Student: The target is the TonB C-terminal domain-containing protein from Avrilella dinanensis.

Target sequence: MRMIFAFLLLILSTDVSAQQDSVYVQTEVIVPETVTDSVDVPIRTNARFDKGLRAFRNYIAENFNFHNVNIEELNLDPQQAYYTVYLLFDIDENGNPQNFKPVNSTKENSVYKEAVRVVKSSRWVPATQNGKPISQTFSVPVSVYVEDLLGK

Starting binder: DELEELLEEFEEAMDEVKEAVKKGKKPAVFFAFPIDDDDVNSEIIELQMEMHQLLEELAVELRKQ

Folding the sequences together gives this model.
Amino acid sequence: MRMIFAFLLLILSTDVSAQQDSVYVQTEVIVPETVTDSVDVPIRTNARFDKGLRAFRNYIAENFNFHNVNIEELNLDPQQAYYTVYLLFDIDENGNPQNFKPVNSTKENSVYKEAVRVVKSSRWVPATQNGKPISQTFSVPVSVYVEDLLGK
Amino acid sequence: DELEELLEEFEEAMDEVKEAVKKGKKPAVFFAFPIDDDDVNSEIIELQMEMHQLLEELAVELRKQ
């Protein structure tokens, strides 16, 4: 796994001055019904909180209540910068978060429970497939600063 | 397709970390990703989790500078 990430870091660290000076403007034209390369690929939109995942991040940060965390159960390492819980959950066809599961050996401790509480309070625009609302699963790591957990 | 979307989200998350550090702020490492409904695919989730850990490590290293 680390080898794959080293490769990805190498690719992403190229500081490309991405140039595109020559966009051929033909775009007002309705996409012709000539073959799409993926015939019958459904048109899907993702579930969305407010303006996107950045807004969702801010929502979690603004609503996470450290008073709901029992620090004694966490066995925190003071040299660790982050304490992270990993959530898997669905946004249902009505935009409500449901079916929470911990993943990646996440313990169902008070940090996890508080993260679930906050996410469960959120309201989303549901995903759609061909215009119809569908359920969509999200995998969300929630990182909390250890210094904040320790009361700094 | 799904991998491509994951890489795009990862790049955006990295840029946010770099920007926060340049501004002297504590970076909020956040890397959420929608999963296809036909496979709560442990391989994609594991890859996402490892990428998130790399973002945390990046944030720590950049703050040391």

Tutor: All structures and binding effects here are predicted by computer, not measured.

Student: In the first trial, do Glu16Lys and Asp37Phe leave the binder's affinity intact?

Tutor: No, predicted affinity drops sharply. Glu16, in the binder's first helix, forms salt bridges with the target's Arg54 and Arg57, so a positive lysine probably meets repulsion. Loop residue Asp37 has no stable contact to lose. The variant cannot be placed reliably, and the starting binder remains the working design.

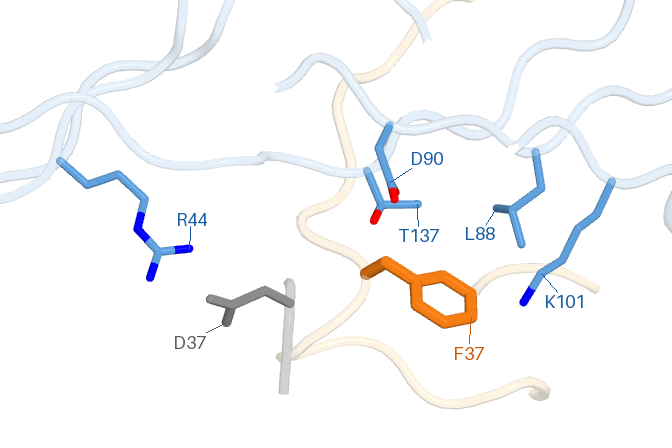
Asp37Phe laid onto the earlier pose near target Arg44, Leu88 and Thr137, with the old side chain gray, the new one orange and target residues blue. Each close-up shows one of several predicted models, with close polar atoms joined by dashes; the text goes by what most predictions agree on, which may be fewer bonds.

Student: Describe the predicted consequence of Glu16Asp, Glu50Trp and Ala59Leu.

Tutor: Decline. Asp16 keeps the salt bridges. In the second helix, Leu59 leans more fully on target Tyr82, but Trp50 gives up the glutamate's contact with target Phe5. The binder shifts, pulling its Phe30 and Ala32 off target Val140, which may outweigh the gain.

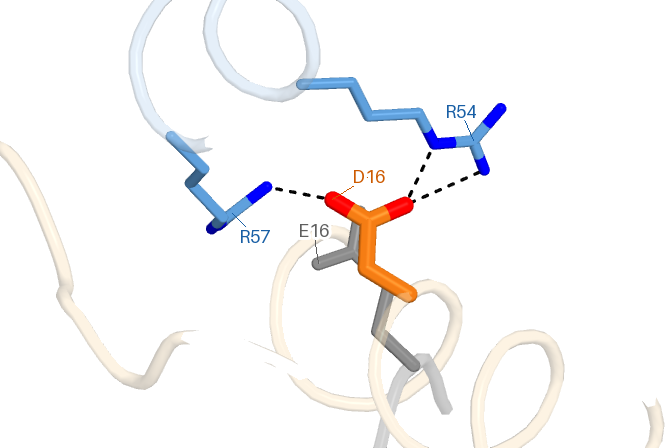
Glu16Asp with target Arg54 and Arg57.

Student: Tell me if Glu16Asp, Phe30Met and Asp36Ser compromise binding.

Tutor: Yes, predicted binding is compromised. Phe30, in the binder's loop, nestles among the target's Leu53, Phe56, Arg57 and Val140. Methionine adds a backbone hydrogen bond to Arg57 but loses Leu53, perhaps filling the site less well than a ring. Asp16 still reaches both arginines, while Ser36 loses a faint contact with target Arg44.

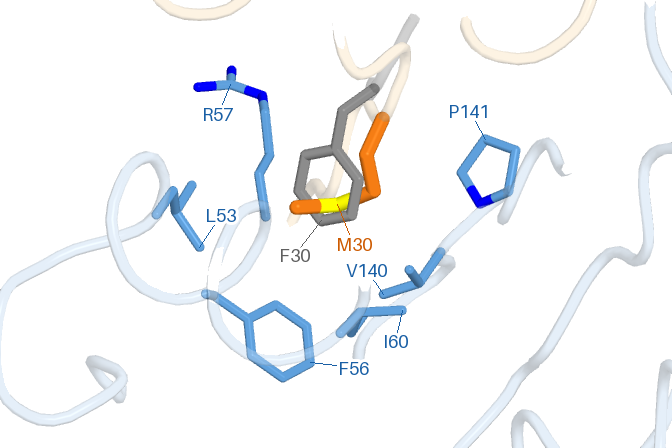
Phe30Met with target Leu53, Phe56, Arg57 and Val140.

Student: Does affinity survive Glu11Ser, Ala32Val and Glu56Lys?

Tutor: No, computed affinity falls. Position 11 makes no lasting contact either way. Val32 reaches target Phe56, but the binder moves and its Phe30 leaves Leu53, Phe56 and Val140, suggesting the neighbors compete for room. Lys56, in the second helix, also loses the glutamate's hydrogen bond to target Ser143.

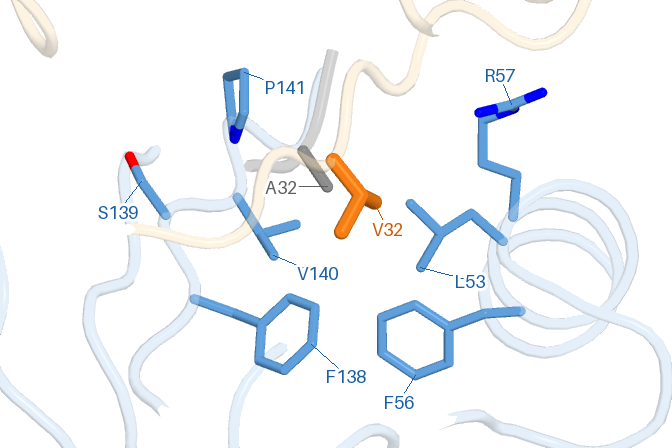
Ala32Val with target Leu53, Phe56 and Val140.

Student: What is the prediction for Lys26Arg with Met49Ile?

Tutor: Improvement. In the loop, Arg26 keeps the lysine's salt bridges to target Glu147 and Asp148 and adds a backbone hydrogen bond to Tyr145. Its broad charged tip plausibly suits that acidic patch. In the second helix, Ile49 stays against target Tyr86 and Asn104 but releases Val103, and binder Gln53 gains a hydrogen bond to Tyr86. Either mutation could be responsible, and both enter the working design.

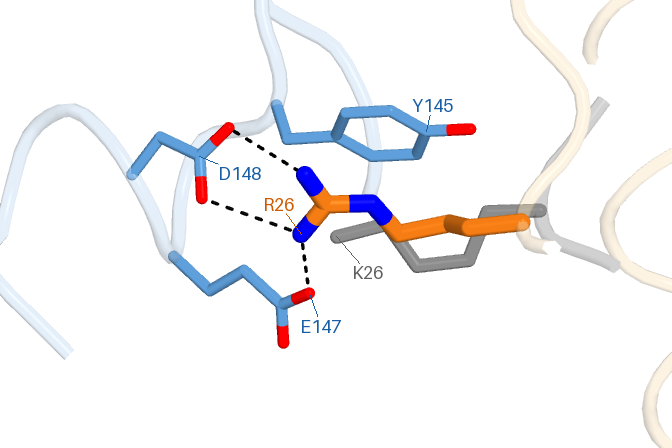
Lys26Arg with target Tyr145, Glu147 and Asp148.

Student: Tell me if Glu16Arg with Glu50Lys weakens binding.

Tutor: Yes, the predicted loss is large. Arg16 forfeits the salt bridge to target Arg57, and the binder slides, taking its Val29 and Ala59 off target Tyr82. Position 50 has no stable contact before or after, so the likelier cause is again a positive charge at 16.

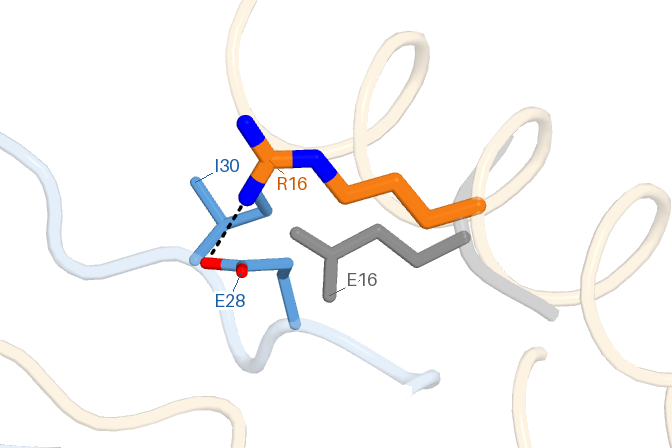
Glu16Arg, with the old binder laid onto the new pose, near target Glu28 and Ile30.

Student: Do Leu7Phe, Phe30His and Glu46Tyr preserve affinity?

Tutor: No, modelled affinity drops. Phe7, in the first helix, settles against target Leu12, and position 46 stays off the interface. His30 retains the target's Arg57 and Ile60 but loses Leu53, Phe56 and Val140. A smaller, polar ring seems a poor match for that greasy site.

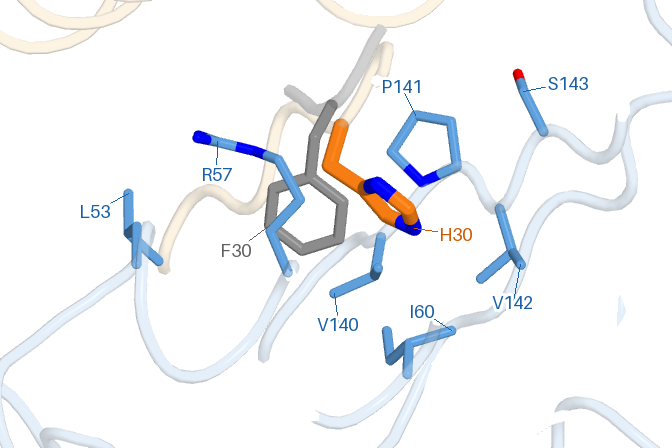
Phe30His with target Leu53, Arg57, Ile60 and Val140.

Student: Sum up the prediction for Pro27Val with His52Ile.

Tutor: Steep decline. Loop residue Pro27 makes backbone hydrogen bonds to target Tyr82 and Tyr145, whereas Val27 ends up by Ala61, Phe64 and Phe66. In this shifted pose, binder Arg26 loses Tyr145 and its salt bridge to Glu147. In the second helix, Ile52 keeps target Pro141 and adds Tyr86, but cannot reproduce histidine's hydrogen bond to Ser143.

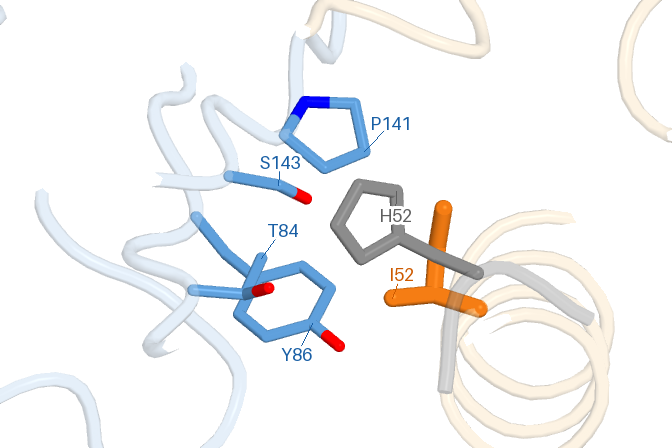
His52Ile with target Tyr86, Pro141 and Ser143.

Student: Tell me if Ala32Leu with Ile49Trp hurts binding.

Tutor: Yes, predicted binding suffers. Leu32 extends to the target's Trp124 and Phe138, while Trp49 adds Val103 and a hydrogen bond to Ser139. Binder Gln53 loses its bond to Tyr86, but the contacts mostly grow and do not explain the result.

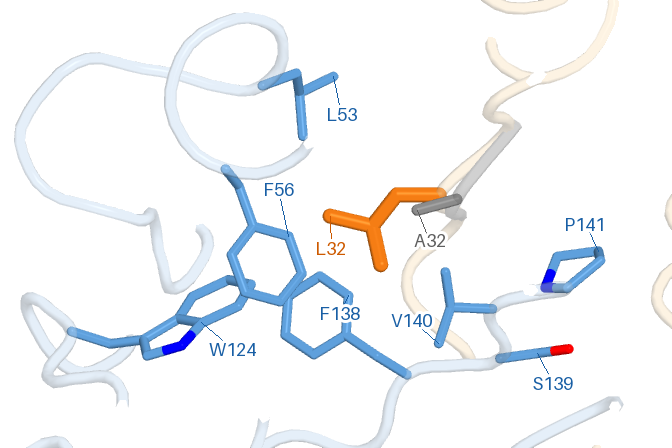
Ala32Leu with target Leu53, Trp124, Phe138 and Val140.

Student: Is affinity intact after Glu9Asp, Phe30Leu and His52Leu?

Tutor: No, predicted affinity plunges, and no trustworthy pose emerges. Glu9, in the first helix, only grazes target Leu53. The leucines remove both the ring in the hydrophobic site and the side chain that bonds to target Ser143, so they are the likelier causes.

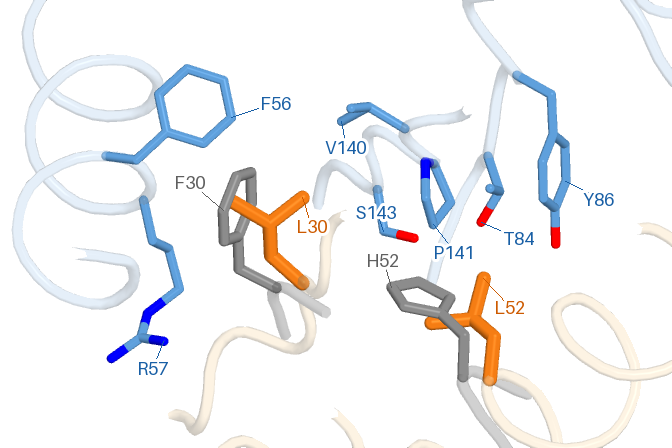
Phe30Leu and His52Leu with target Phe56, Arg57, Val140, Pro141 and Ser143.

Student: Give me a verdict on the computed effect of Asp37Glu with Ile49Met.

Tutor: Decline. Glu37 merely brushes target Thr137. Met49 trades target Asn104 for Val103, while binder Phe30 loses Phe56 and Gln53 loses Tyr86. With Arg26 still present, this hints that isoleucine at 49 is useful, though the second mutation leaves doubt.

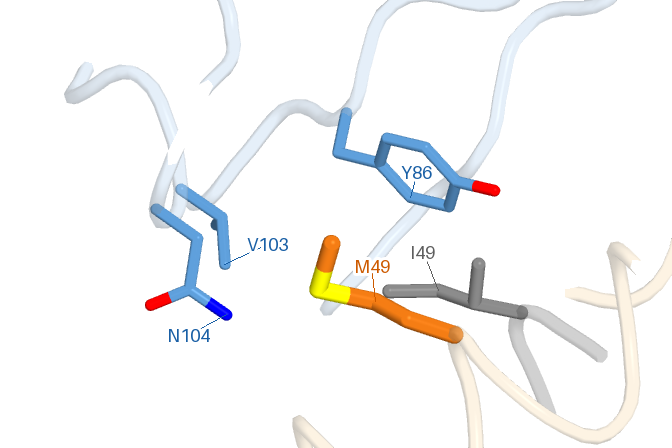
Ile49Met with target Tyr86, Val103 and Asn104.

Student: Tell me if Pro27Trp with Ala28Glu compromises binding.

Tutor: Yes, severely, in the prediction. Trp27 keeps the backbone hydrogen bond to target Tyr82 but loses the one to Tyr145. Ala28 rests against target Arg57, which Glu28 hardly reaches despite its opposite charge. Proline's rigidity and alanine's small size may help seat this stretch of loop.

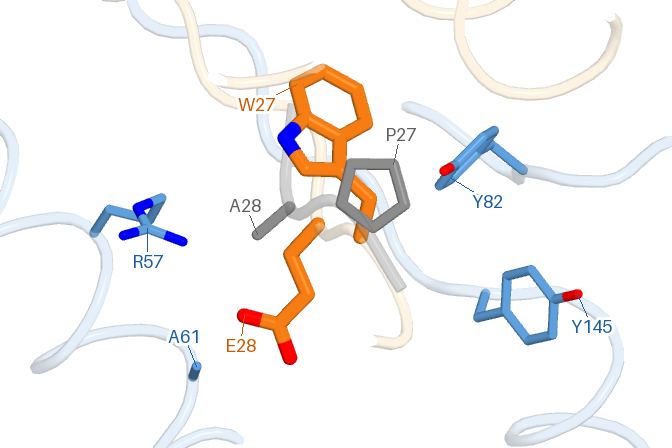
Pro27Trp and Ala28Glu with target Arg57, Tyr82 and Tyr145.

Student: Do Arg26Tyr, Ala28Asp and Leu47Asn leave affinity intact?

Tutor: No, expected affinity falls a long way. Tyr26 lies against target Tyr82 and Tyr145 and hydrogen bonds to the former, but being neutral it loses the salt bridges to Glu147 and Asp148, probably a major cost. Asp28 loosens the contact with target Arg57, position 47 makes no lasting contact, and the binder shifts.

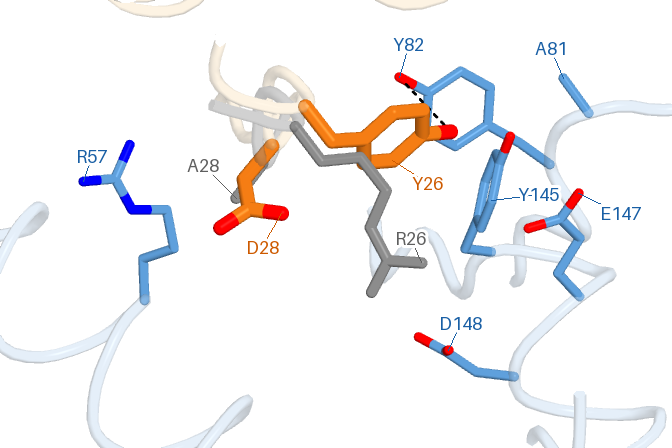
Arg26Tyr and Ala28Asp with target Arg57, Tyr82, Tyr145, Glu147 and Asp148.

Student: What is predicted for Glu16Asp with Glu46Thr?

Tutor: Decline. Asp16 pairs with both target Arg54 and Arg57, and position 46 remains out of contact. However, binder Arg26 loses its backbone bond to Tyr145, and Phe30 loses Leu53. The shorter acid may tug the binder out of alignment, although it is never tested alone.

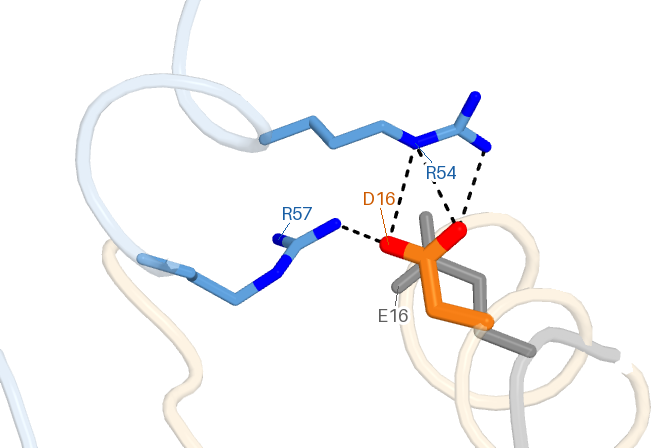
Glu16Asp with target Arg54 and Arg57.

Student: Tell me if Leu7Lys with Phe33Pro impairs binding.

Tutor: Yes, modelled binding is weaker. Phe33 pairs its backbone with the target's strand at Ser139. Proline has no amide hydrogen to donate, and that bond disappears, along with binder Gln48's side-chain bond to the same serine. Lys7 loses only slight contacts with target Ile11 and Leu12, so the broken pairing probably matters more.

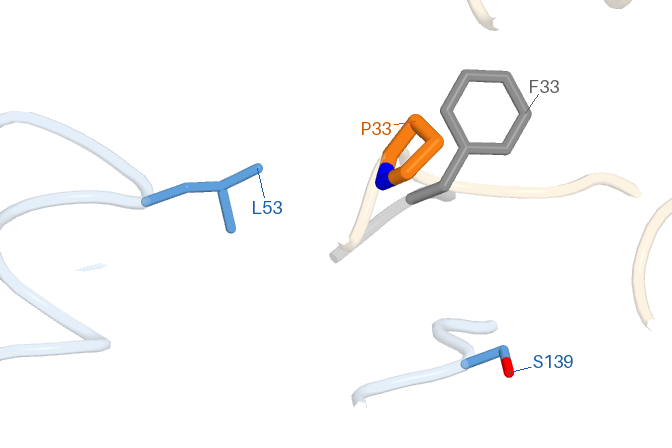
Phe33Pro with target Leu53 and Ser139.

Student: Does affinity hold with Pro34Val and Leu54Lys?

Tutor: No, predicted affinity drops. Val34 keeps the loop's contacts with target Gln136 and Phe138 and adds Leu8, but the binder moves and its Ile35 leaves Ser139. In the second helix, Lys54 loses leucine's contact with target Phe5, a partner that likely prefers a nonpolar neighbor.

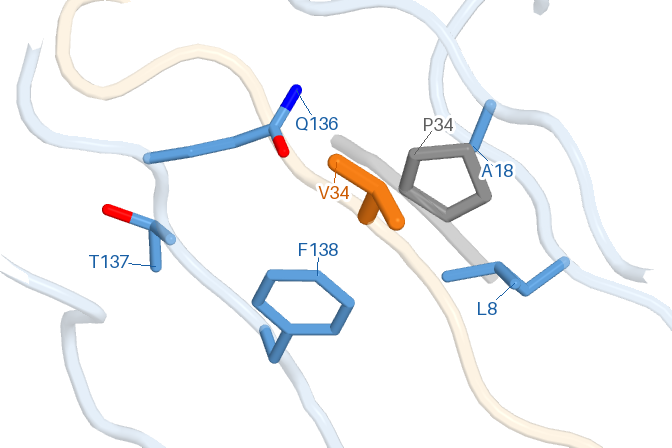
Pro34Val, with the old binder laid onto the new pose, near target Leu8, Gln136 and Phe138.

Student: Describe the predicted consequence of Glu9Leu, Val29Pro and Phe31Met.

Tutor: Improvement. Their own contacts hardly change: Leu9 skims target Leu53, Pro29 stays on Tyr82, and Met31 brushes Ser139 and Pro141. Binder Asp36 gains a salt bridge to Arg44 and Gln53 loses Tyr86, but both changes also occur in weaker variants. Proline may stiffen the loop helpfully, though no mutation can be credited alone. All three join the working design.

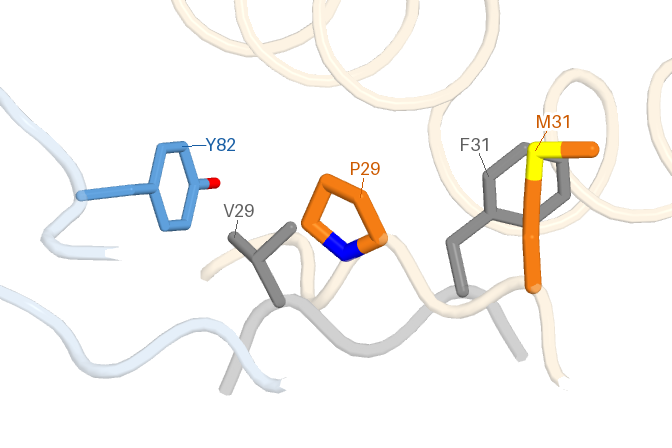
Val29Pro and Phe31Met with target Tyr82.

Student: Tell me if Ala32Leu, Phe33Ile and Pro34Val compromise binding.

Tutor: Yes, predicted binding is far weaker. Leu32 adds the target's Leu53 and Phe138, Ile33 keeps the backbone bond to Ser139, and Val34 adds Phe7. Yet the binder shifts, its Glu16 loses both salt bridges, and Ile35 leaves Ser139. Extra bulk and the missing proline may distort the loop's fit.

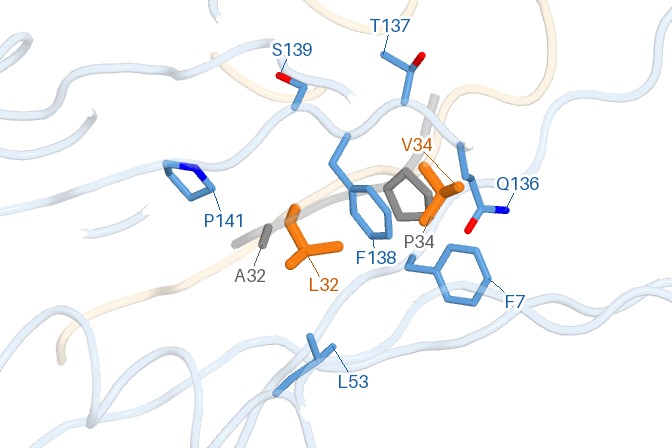
Pro34Val and Ala32Leu with target Phe7, Leu53, Gln136 and Phe138.

Student: Which design is best overall?

Tutor: The working design with Glu9Leu, Lys26Arg, Val29Pro, Phe31Met and Met49Ile. It is predicted to bind far better than the starting binder, with a confidently modelled interface.

Final sequence: DELEELLELFEEAMDEVKEAVKKGKRPAPFMAFPIDDDDVNSEIIELQIEMHQLLEELAVELRKQ

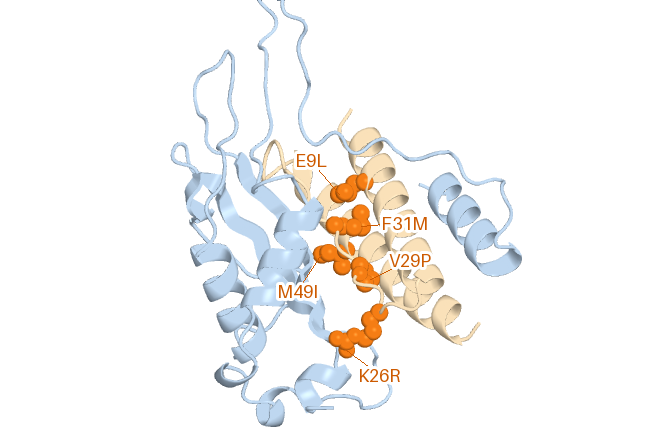
The whole final complex, with the target pale blue, the binder pale orange and side chains that differ from the start as orange spheres.

Student: What does this target want from a binder?

Tutor: The predictions favor matched charges: glutamate at binder position 16 for target Arg54 and Arg57, and arginine at 26 for Glu147 and Asp148. In the loop, they favor phenylalanine at 30 against target Phe56, Ile60 and Val140, small alanines at 28 and 32, and prolines at 27, 34 and possibly 29. The backbones at 33 and 35 should pair with target Ser139 and Thr137.

In the second helix, they favor hydrogen bonding from Gln48 to target Ser139, His52 to Ser143, and Glu56 to Thr84 and Ser143, with nonpolar Ile49 by Tyr86 and Leu54 by Phe5.

Since mutations always come in groups, each preference is an inference. The predictions argue against a positive charge at 16, a neutral residue at 26, acids at 28, proline at 33, a nonpolar residue at 52, and bulk that adds contacts while displacing the loop.